A lysine on one helix of the CsoR repressor of the cyanobacterial copZA operon stood amid the binding site, flanked by two glutamates and a leucine of the starting design, a helical minibinder of 90 residues.

Target sequence: MPHAQQQQVLNRLARIKGHIEGIQGMIEADRSCPDVVLQLVAVRSALNKVAQIVLLDHIEHCLIEATEMGEFEGELKNFEKALDLLI

Starting binder sequence: SEREELIREIRAALAELRRRRRARLEQLAAQDSTEEVIVSRGDASEEEVFDAFAEAEADGEPSSSRYLRFLKRAIRRLRRLLEELQRLQQ

A model of the two together, with the target as the first chain:
């Protein structure tokens, strides 16, 4: 992942890291379970968007490489398996 | 010919896939700065927790779930078209 997508992914992960550190602080401060769970849900949603960016970058590379190497069908099968992990 | 029609369908499916990919990446980039603020309120009730969890499961956002399902269908269709094309070449 060499392009603008890489920088966006890294920026999103840095924010997620800070968010998780904030959640650790909430737990150390004995914040209520509902408050902590809402923050964890927000982190999960943010991670899902990062995963979508990574997957969308991967599909473009699979399509380019397979066409050049003649293994197009095999790459699509691998990509479909990766999608099953996110759905 | 049947072969030429399959090649046309494959090219059209790839073009749509790339267009939809570009649009989704642009949408995600536009959302990049705004998400963290929504859940910063204290004193959440159990009902609020359940609602937030249900919203995250529904998508988490409906657009994410819808896009991933579209993507899975598009890839499956491309694979089937390629298998049929290879069968016709034998």
């Amino acid at each position: 992942m060499p392009h603008a997508q890489q920088q966006q992914v890294l920026n999103r992960l840095a924010r997620i890291k800070g968010h998780i550190e904030g959640i650790q602080g909430m737990i150390e401060a004995d914040r209520s379970c509902p408050d902590v769970v809402l923050q964890l849900v927000a982190v999960r949603s943010a991670l899902n968007k990062v995963a979508q960016i990574v997957l969308l970058d991967h599909i473009e590379h699979c399509l380019i490489e397979a066409t050049e190497m003649g293994e197009f069908e095999g790459e699509l099968k691998n990509f479909e398996k990766a999608l099953d992990l996110l759905i | 010919s049947e072969r030429e029609e399959l090649i046309r369908e494959i090219r059209a499916a790839l073009a749509e896939l790339r267009r939809r990919r570009r649009a989704r990446l642009e949408q995600l980039a536009a959302q990049d700065s705004t998400e963290e603020v929504i859940v910063s309120r204290g004193d959440a009730s159990e009902e609020e927790v359940f609602d937030a969890f249900a919203e995250a499961e529904a998508d988490g956002e409906p657009s994410s779930s819808r896009y991933l399902r579209f993507l899975k269908r598009a890839i499956r269709r491309l694979r089937r078209l390629l298998e049929e094309l290879q069968r016709l070449q034998q």

All structures and outcomes here were computed, and remain unverified predictions. Each trial was compared with the baseline, the best design up to that point. Mutations always refer to the binder, and the contacted residues to the target.

The first trial changed Ser40 to Leu, Asp43 to Tyr and Arg79 to Asn. Ser40 had grazed Gln39, Asp43 lay near the like-charged Asp35, and Arg79 rested on Leu76 and Lys77 while pairing with Glu80. Scored against the target, the variant lost predicted affinity. It could not be placed reliably, but a short, neutral asparagine could not have kept the salt bridge.

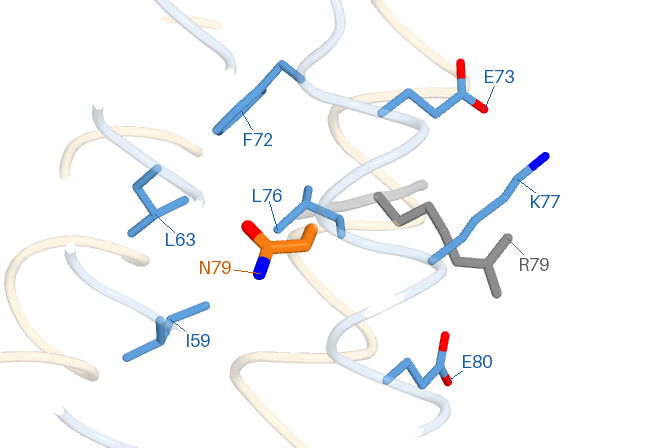
Arg79 to Asn, overlaid on the baseline pose near Leu76, Lys77 and Glu80, with the old side chain gray, the new one orange and target residues blue. Only one of the repeated predictions is pictured each time, with dashes for its possible hydrogen bonds; the description keeps to bonds found in a majority of the models.

Next came Arg21 to Glu and Asp43 to His. Arg21 had lain against Leu56 and Glu60, hydrogen-bonding to the Leu56 backbone, while Asp43 neighbored Asp35. This variant was predicted to be the weaker binder. Its pose was uncertain; an acid facing Glu60 would probably be repelled.

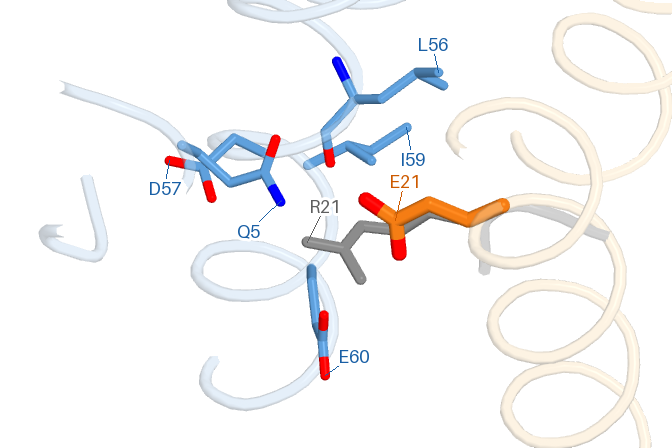
Arg21 to Glu, with target Leu56, Asp57 and Glu60.

Trial 3 combined Leu25 to Ser, Ala44 to Trp and Arg76 to Asn. Leu25 had touched Gln5, Ile53 and Leu56, Ala44 sat against Pro34 and Leu38, and Arg76 paired with Glu80. Computed affinity fell, and no dependable pose emerged. Lost nonpolar contact, a crowding tryptophan or the missing charge could each have contributed.

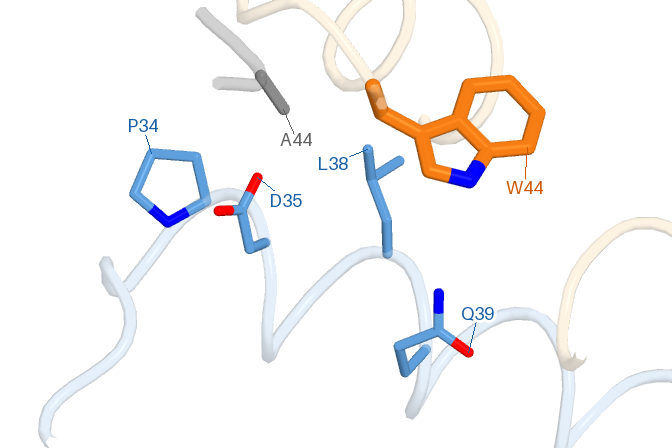
Ala44 to Trp, overlaid on the baseline pose near target Pro34 and Leu38.

Trial 4 changed Arg24, which hydrogen-bonded to Gln52 and leaned on Leu56, to Tyr, and Arg79, a partner of Glu80, to Ile. Together they pushed predicted binding downward. The placement was unresolved, though isoleucine had no charge to offer Glu80.

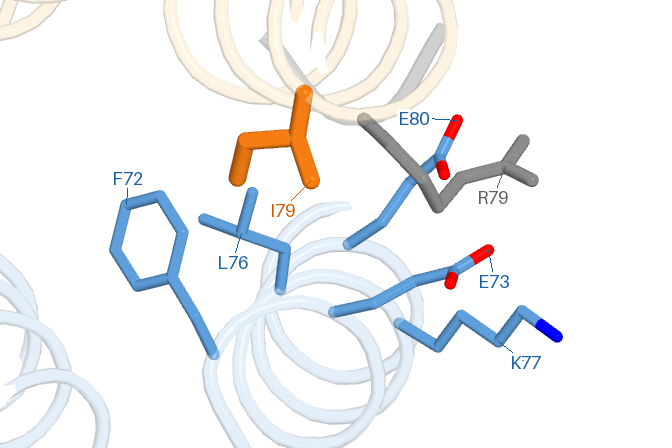
Arg79 to Ile, overlaid on the baseline pose near target Leu76 and Glu80.

Arg21 to Glu, at the Leu56 and Glu60 contact, returned with Ile75 to Leu. Ile75 had nestled among Ile59, Leu76, Phe79 and Glu80. The modelled outcome was a loss of binding, without a trustworthy pose. Charge reversal was again a plausible cause, leaving the conservative leucine swap hard to judge.

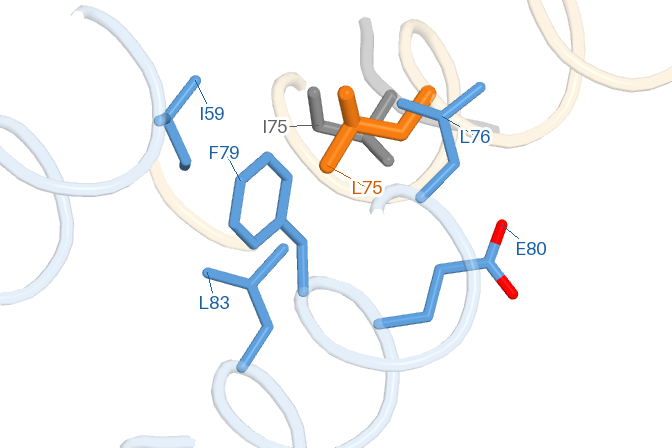
Ile75 to Leu, with target Ile59, Leu76 and Phe79.

Trial 6 made Arg18 to Tyr, Gly42 to Ala and Phe53 to Tyr. Arg18 had paired with Glu60, Gly42 skimmed Arg31 and Asp35, and Phe53 brushed Val41. In the model, the binder appeared worse at binding. Its position was unclear, but removing a salt bridge may have mattered.

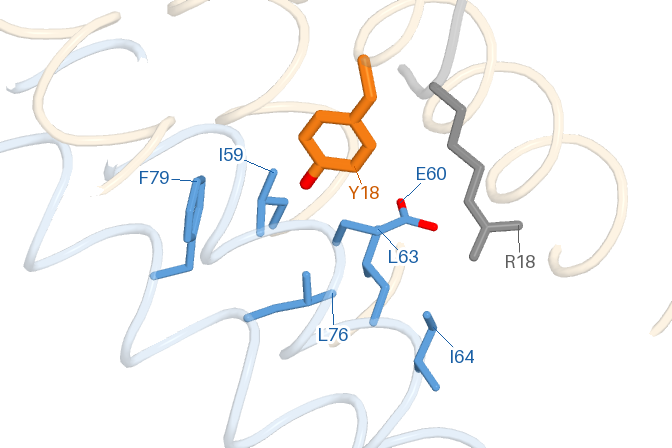
Arg18 to Tyr, overlaid on the baseline pose near target Glu60 and Leu63.

Leu14 to Ile, Glu36 to Asp and Phe50 to Met followed. Leu14 had touched Leu63, Glu36 paired with Arg15, and Phe50 had no lasting partner. The variant gained predicted affinity and became the baseline. Ile14 and Asp36 kept those partners, Met50 stayed free, and binder Arg21 acquired a salt bridge to Glu60. That bridge may have helped, though no single mutation could be credited.

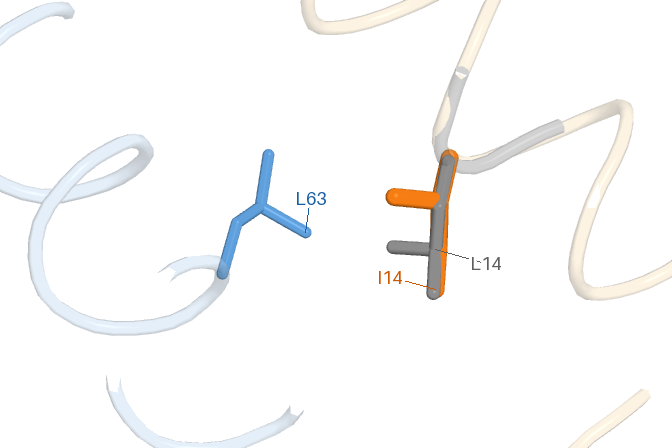
Leu14 to Ile beside target Leu63, with the old binder overlaid on the new pose.

Trial 8 changed Arg3, which lacked stable contacts, to Ala, and Glu35, which paired with Lys49, to Leu. The variant was predicted to be much the weaker binder and could not be positioned reliably. Leucine would presumably have left the lysine's charge less well compensated.

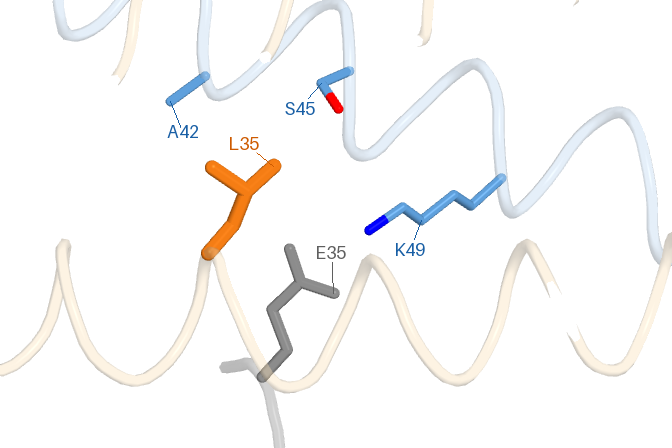
Glu35 to Leu, overlaid on the baseline pose near target Lys49.

Trial 9 made Arg18 to Ala, Arg21 to Gly and Ser64 to Asp. Both arginines had paired with Glu60, and Ser64 hydrogen-bonded to Gln52. Computed affinity dropped, and the pose was indeterminate. Glu60 would have lost its positive partners, and glycine may have loosened the helix.

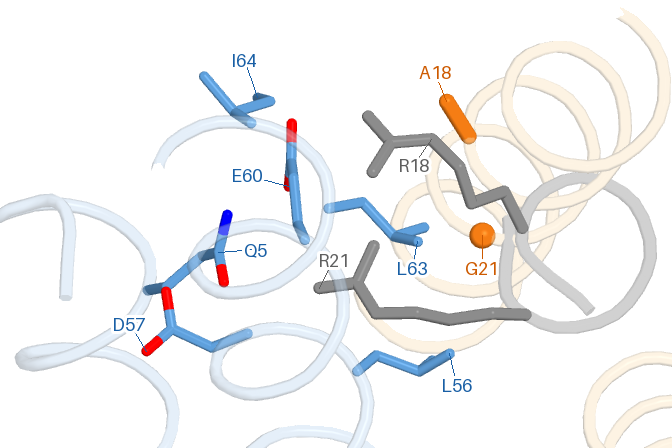
Arg21 to Gly and Arg18 to Ala, with target Leu56 and Glu60.

Trial 10 joined Ser1 to Asp, Arg21 to Glu and Leu78 to Ile. Ser1 had been free, Arg21 engaged Leu56 and Glu60, and Leu78 grazed Leu63. The set drove predicted binding down, with no settled pose. Every variant lacking Arg21 had lost, suggesting that its charge mattered, although it was never mutated alone.

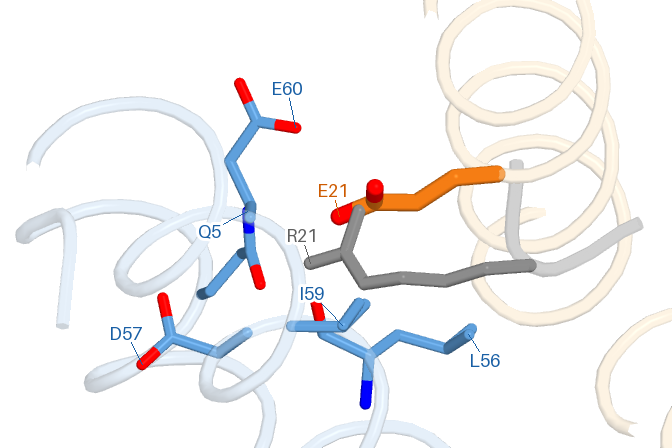
Arg21 to Glu, with target Leu56, Ile59 and Glu60.

Leu25 to His was then paired with Val39 to Glu. Leu25 had rested on Leu56, and the Val39 backbone hydrogen-bonded to Gln39. The modelled result was a large loss of binding, and the arrangement was uncertain. Histidine, like serine earlier, may have been too polar for Leu56.

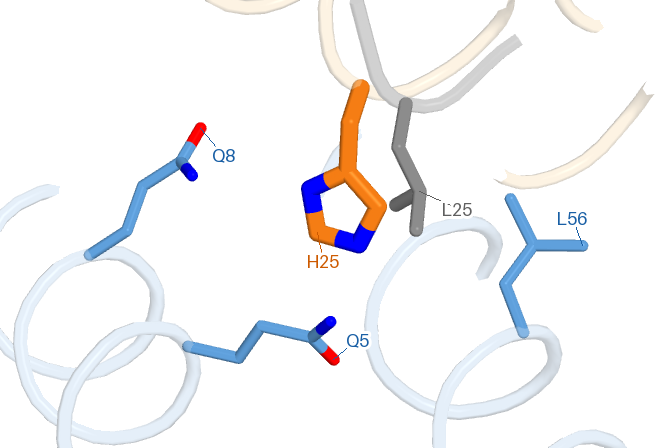
Leu25 to His, overlaid on the baseline pose near target Gln5 and Leu56.

Trial 12 changed Glu57, which paired with Arg44, to Asn, and Gln86, which had no regular partner, to Arg. In the model, the binder appeared better at binding, and both mutations were carried forward. Asn57 only brushed Arg44, but Arg86 formed a salt bridge with Glu73, which perhaps outweighed the one given up.

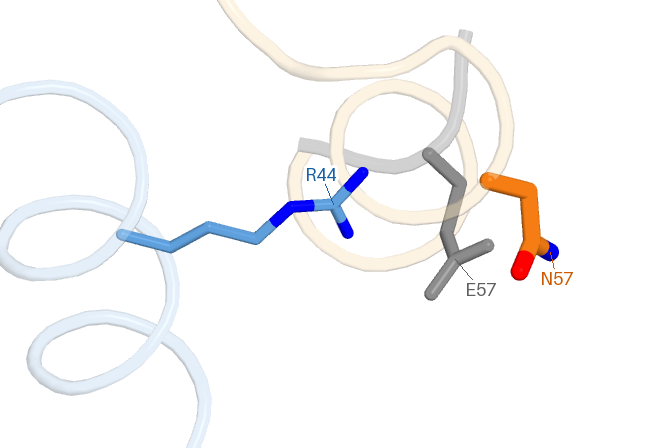
Glu57 to Asn, with target Arg44.

Trial 13 introduced Ile14 to Gln, Gly60 to Thr and Ser65 to Gln. Ile14 had lain on Leu63 and Ala66; the others had no persistent contacts. The variant showed a large gain in predicted affinity and became the baseline. Thr60 hydrogen-bonded to Lys49, while both glutamines touched the target only lightly. The pose shifted: the binder released Pro34 and Asp35, and its Met50 settled on His19 and Gly22. The gain may have reflected this whole rearrangement.

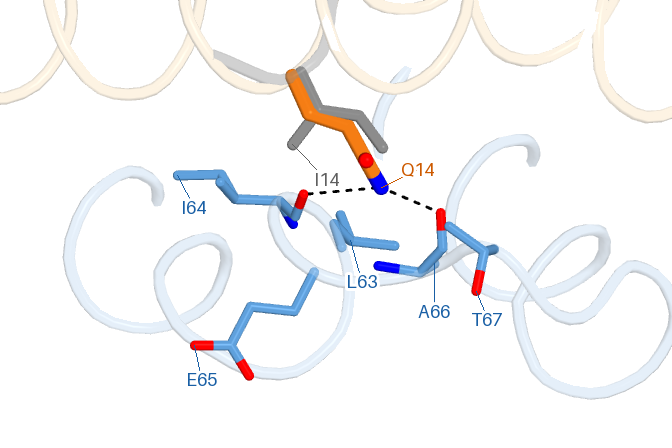
Ile14 to Gln, with target Leu63, Ala66 and Thr67.

Next were Gln31 to Tyr, Ser64 to Glu and Arg76 to Glu. Gln31 had skimmed Arg12 and Lys49, Ser64 bonded to Gln52, and Arg76 paired with Glu80. This was predicted to be a far weaker binder. Tyr31 lay against Lys49 and Glu64 still bonded to Gln52, but Glu76 faced the like-charged Glu80 and binder Thr60 lost its bond to Lys49. Both changes were probably costly.

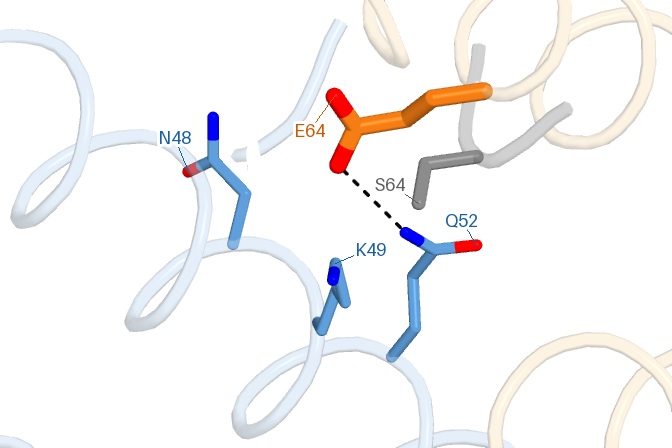
Ser64 to Glu, with target Asn48, Lys49 and Gln52.

Trial 15 made Leu17 to Ala, Glu35 to Phe and Glu47 to Asp. Leu17 had grazed Ile59, Glu35 bridged Arg15 and Lys49, and Glu47 was unengaged. Computed affinity fell steeply. Asp47 paired with Arg31 and Ala17 brushed Leu63, but Phe35 merely leaned on Arg15, and binder Thr60 again released Lys49. As with leucine earlier, losing the acid at position 35 was a likely cause.

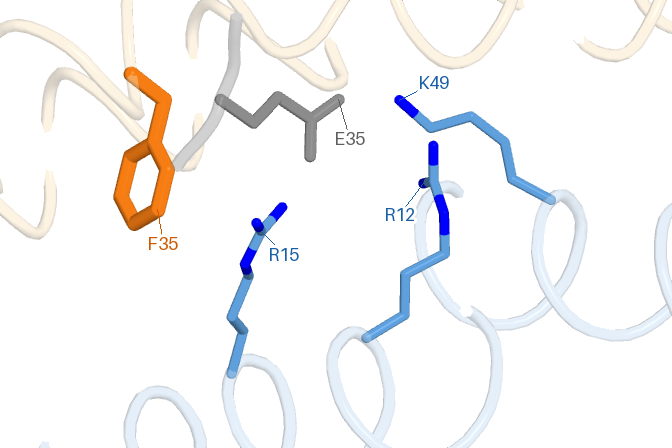
Glu35 to Phe, with target Arg12, Arg15 and Lys49.

Phe53 to Thr came with Ser64 to Gln. Phe53 had by then lodged among His19, Ala42, Val43 and Ala46, and Ser64 bonded to Gln52. The pair pushed predicted binding sharply downward. Gln64 preserved the hydrogen bond, whereas Thr53 held no lasting contact, probably being too small to fill the ring's place.

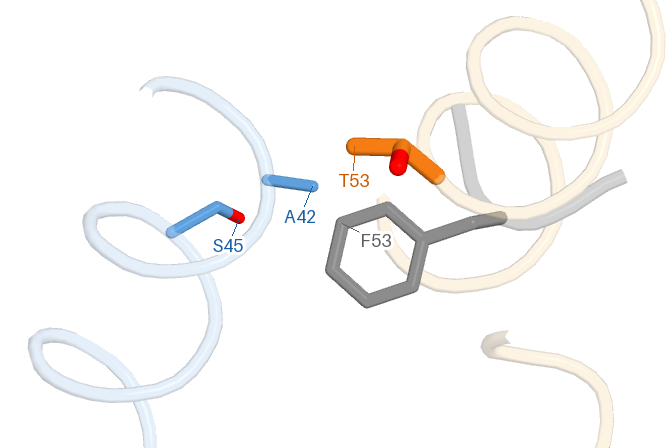
Phe53 to Thr near target Ala42 and Ser45, with the old binder overlaid on the new pose.

Trial 17 combined Leu28 to Val, Asp32 to Glu and Glu83 to Asp. Leu28 had touched Lys49 and bonded through its backbone to Arg12, Asp32 met Gln8, Arg12 and Arg15, and Glu83 grazed Glu73. The modelled outcome was a large loss of binding. Val28 kept its contacts and Glu32 paired with both arginines, which did not explain the loss. More plausibly, Asp83 sat unfavorably near Glu73, and broken hydrogen bonds to Ser45 and Lys49 added to the cost.

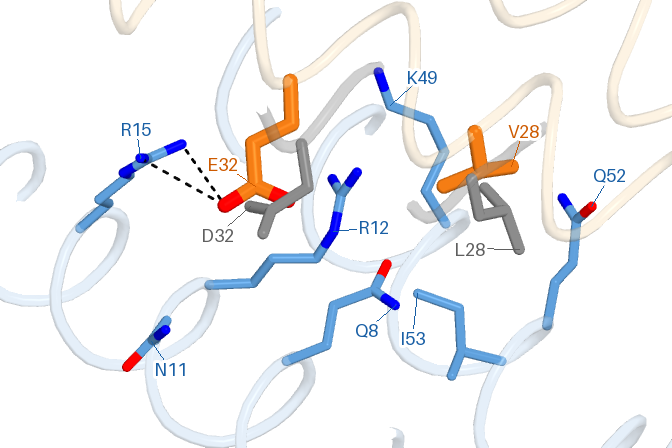
Asp32 to Glu and Leu28 to Val, with target Arg12, Arg15 and Lys49.

The best design was therefore that of trial 13, with a confidently modelled interface and far stronger predicted binding than the start. It carried Gln14, Asp36, Met50, Asn57, Thr60, Gln65 and Arg86.

Final binder sequence: SEREELIREIRAAQAELRRRRRARLEQLAAQDSTEDVIVSRGDASEEEVMDAFAEANADTEPSSQRYLRFLKRAIRRLRRLLEELRRLQQ

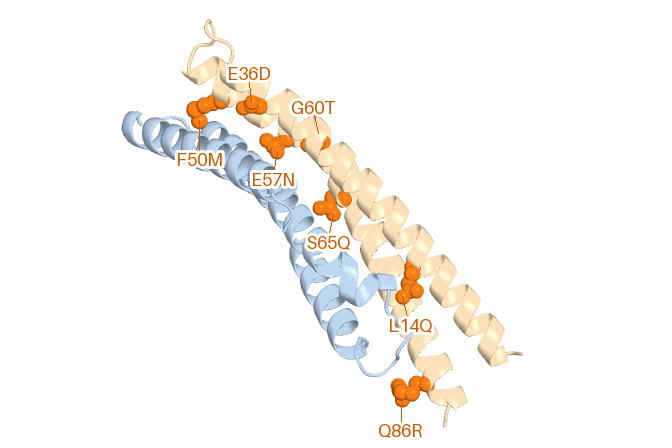
The whole final complex, with the target pale blue, the binder pale orange and side chains differing from the start as orange spheres.

Since no mutation was tested alone, the preferences for individual positions remain inferences. The predictions favored acids at binder positions 32, 35 and 36 facing target Arg15 and Lys49, and arginines at 21, 76, 79 and 86 facing target Glu60, Glu80 and Glu73. They favored substantial nonpolar side chains at binder Met50 and Phe53, around target His19, and at Leu25, against target Leu56. Between these, binder Asn57, Thr60, Glu61 and Ser64 supplied hydrogen bonds to target Ser45, Lys49 and Gln52. The predictions argued against placing acids opposite the target's glutamates, removing the charge at binder position 35, shrinking Phe53, making Leu25 polar, or disturbing the hydrogen bonds around target Lys49.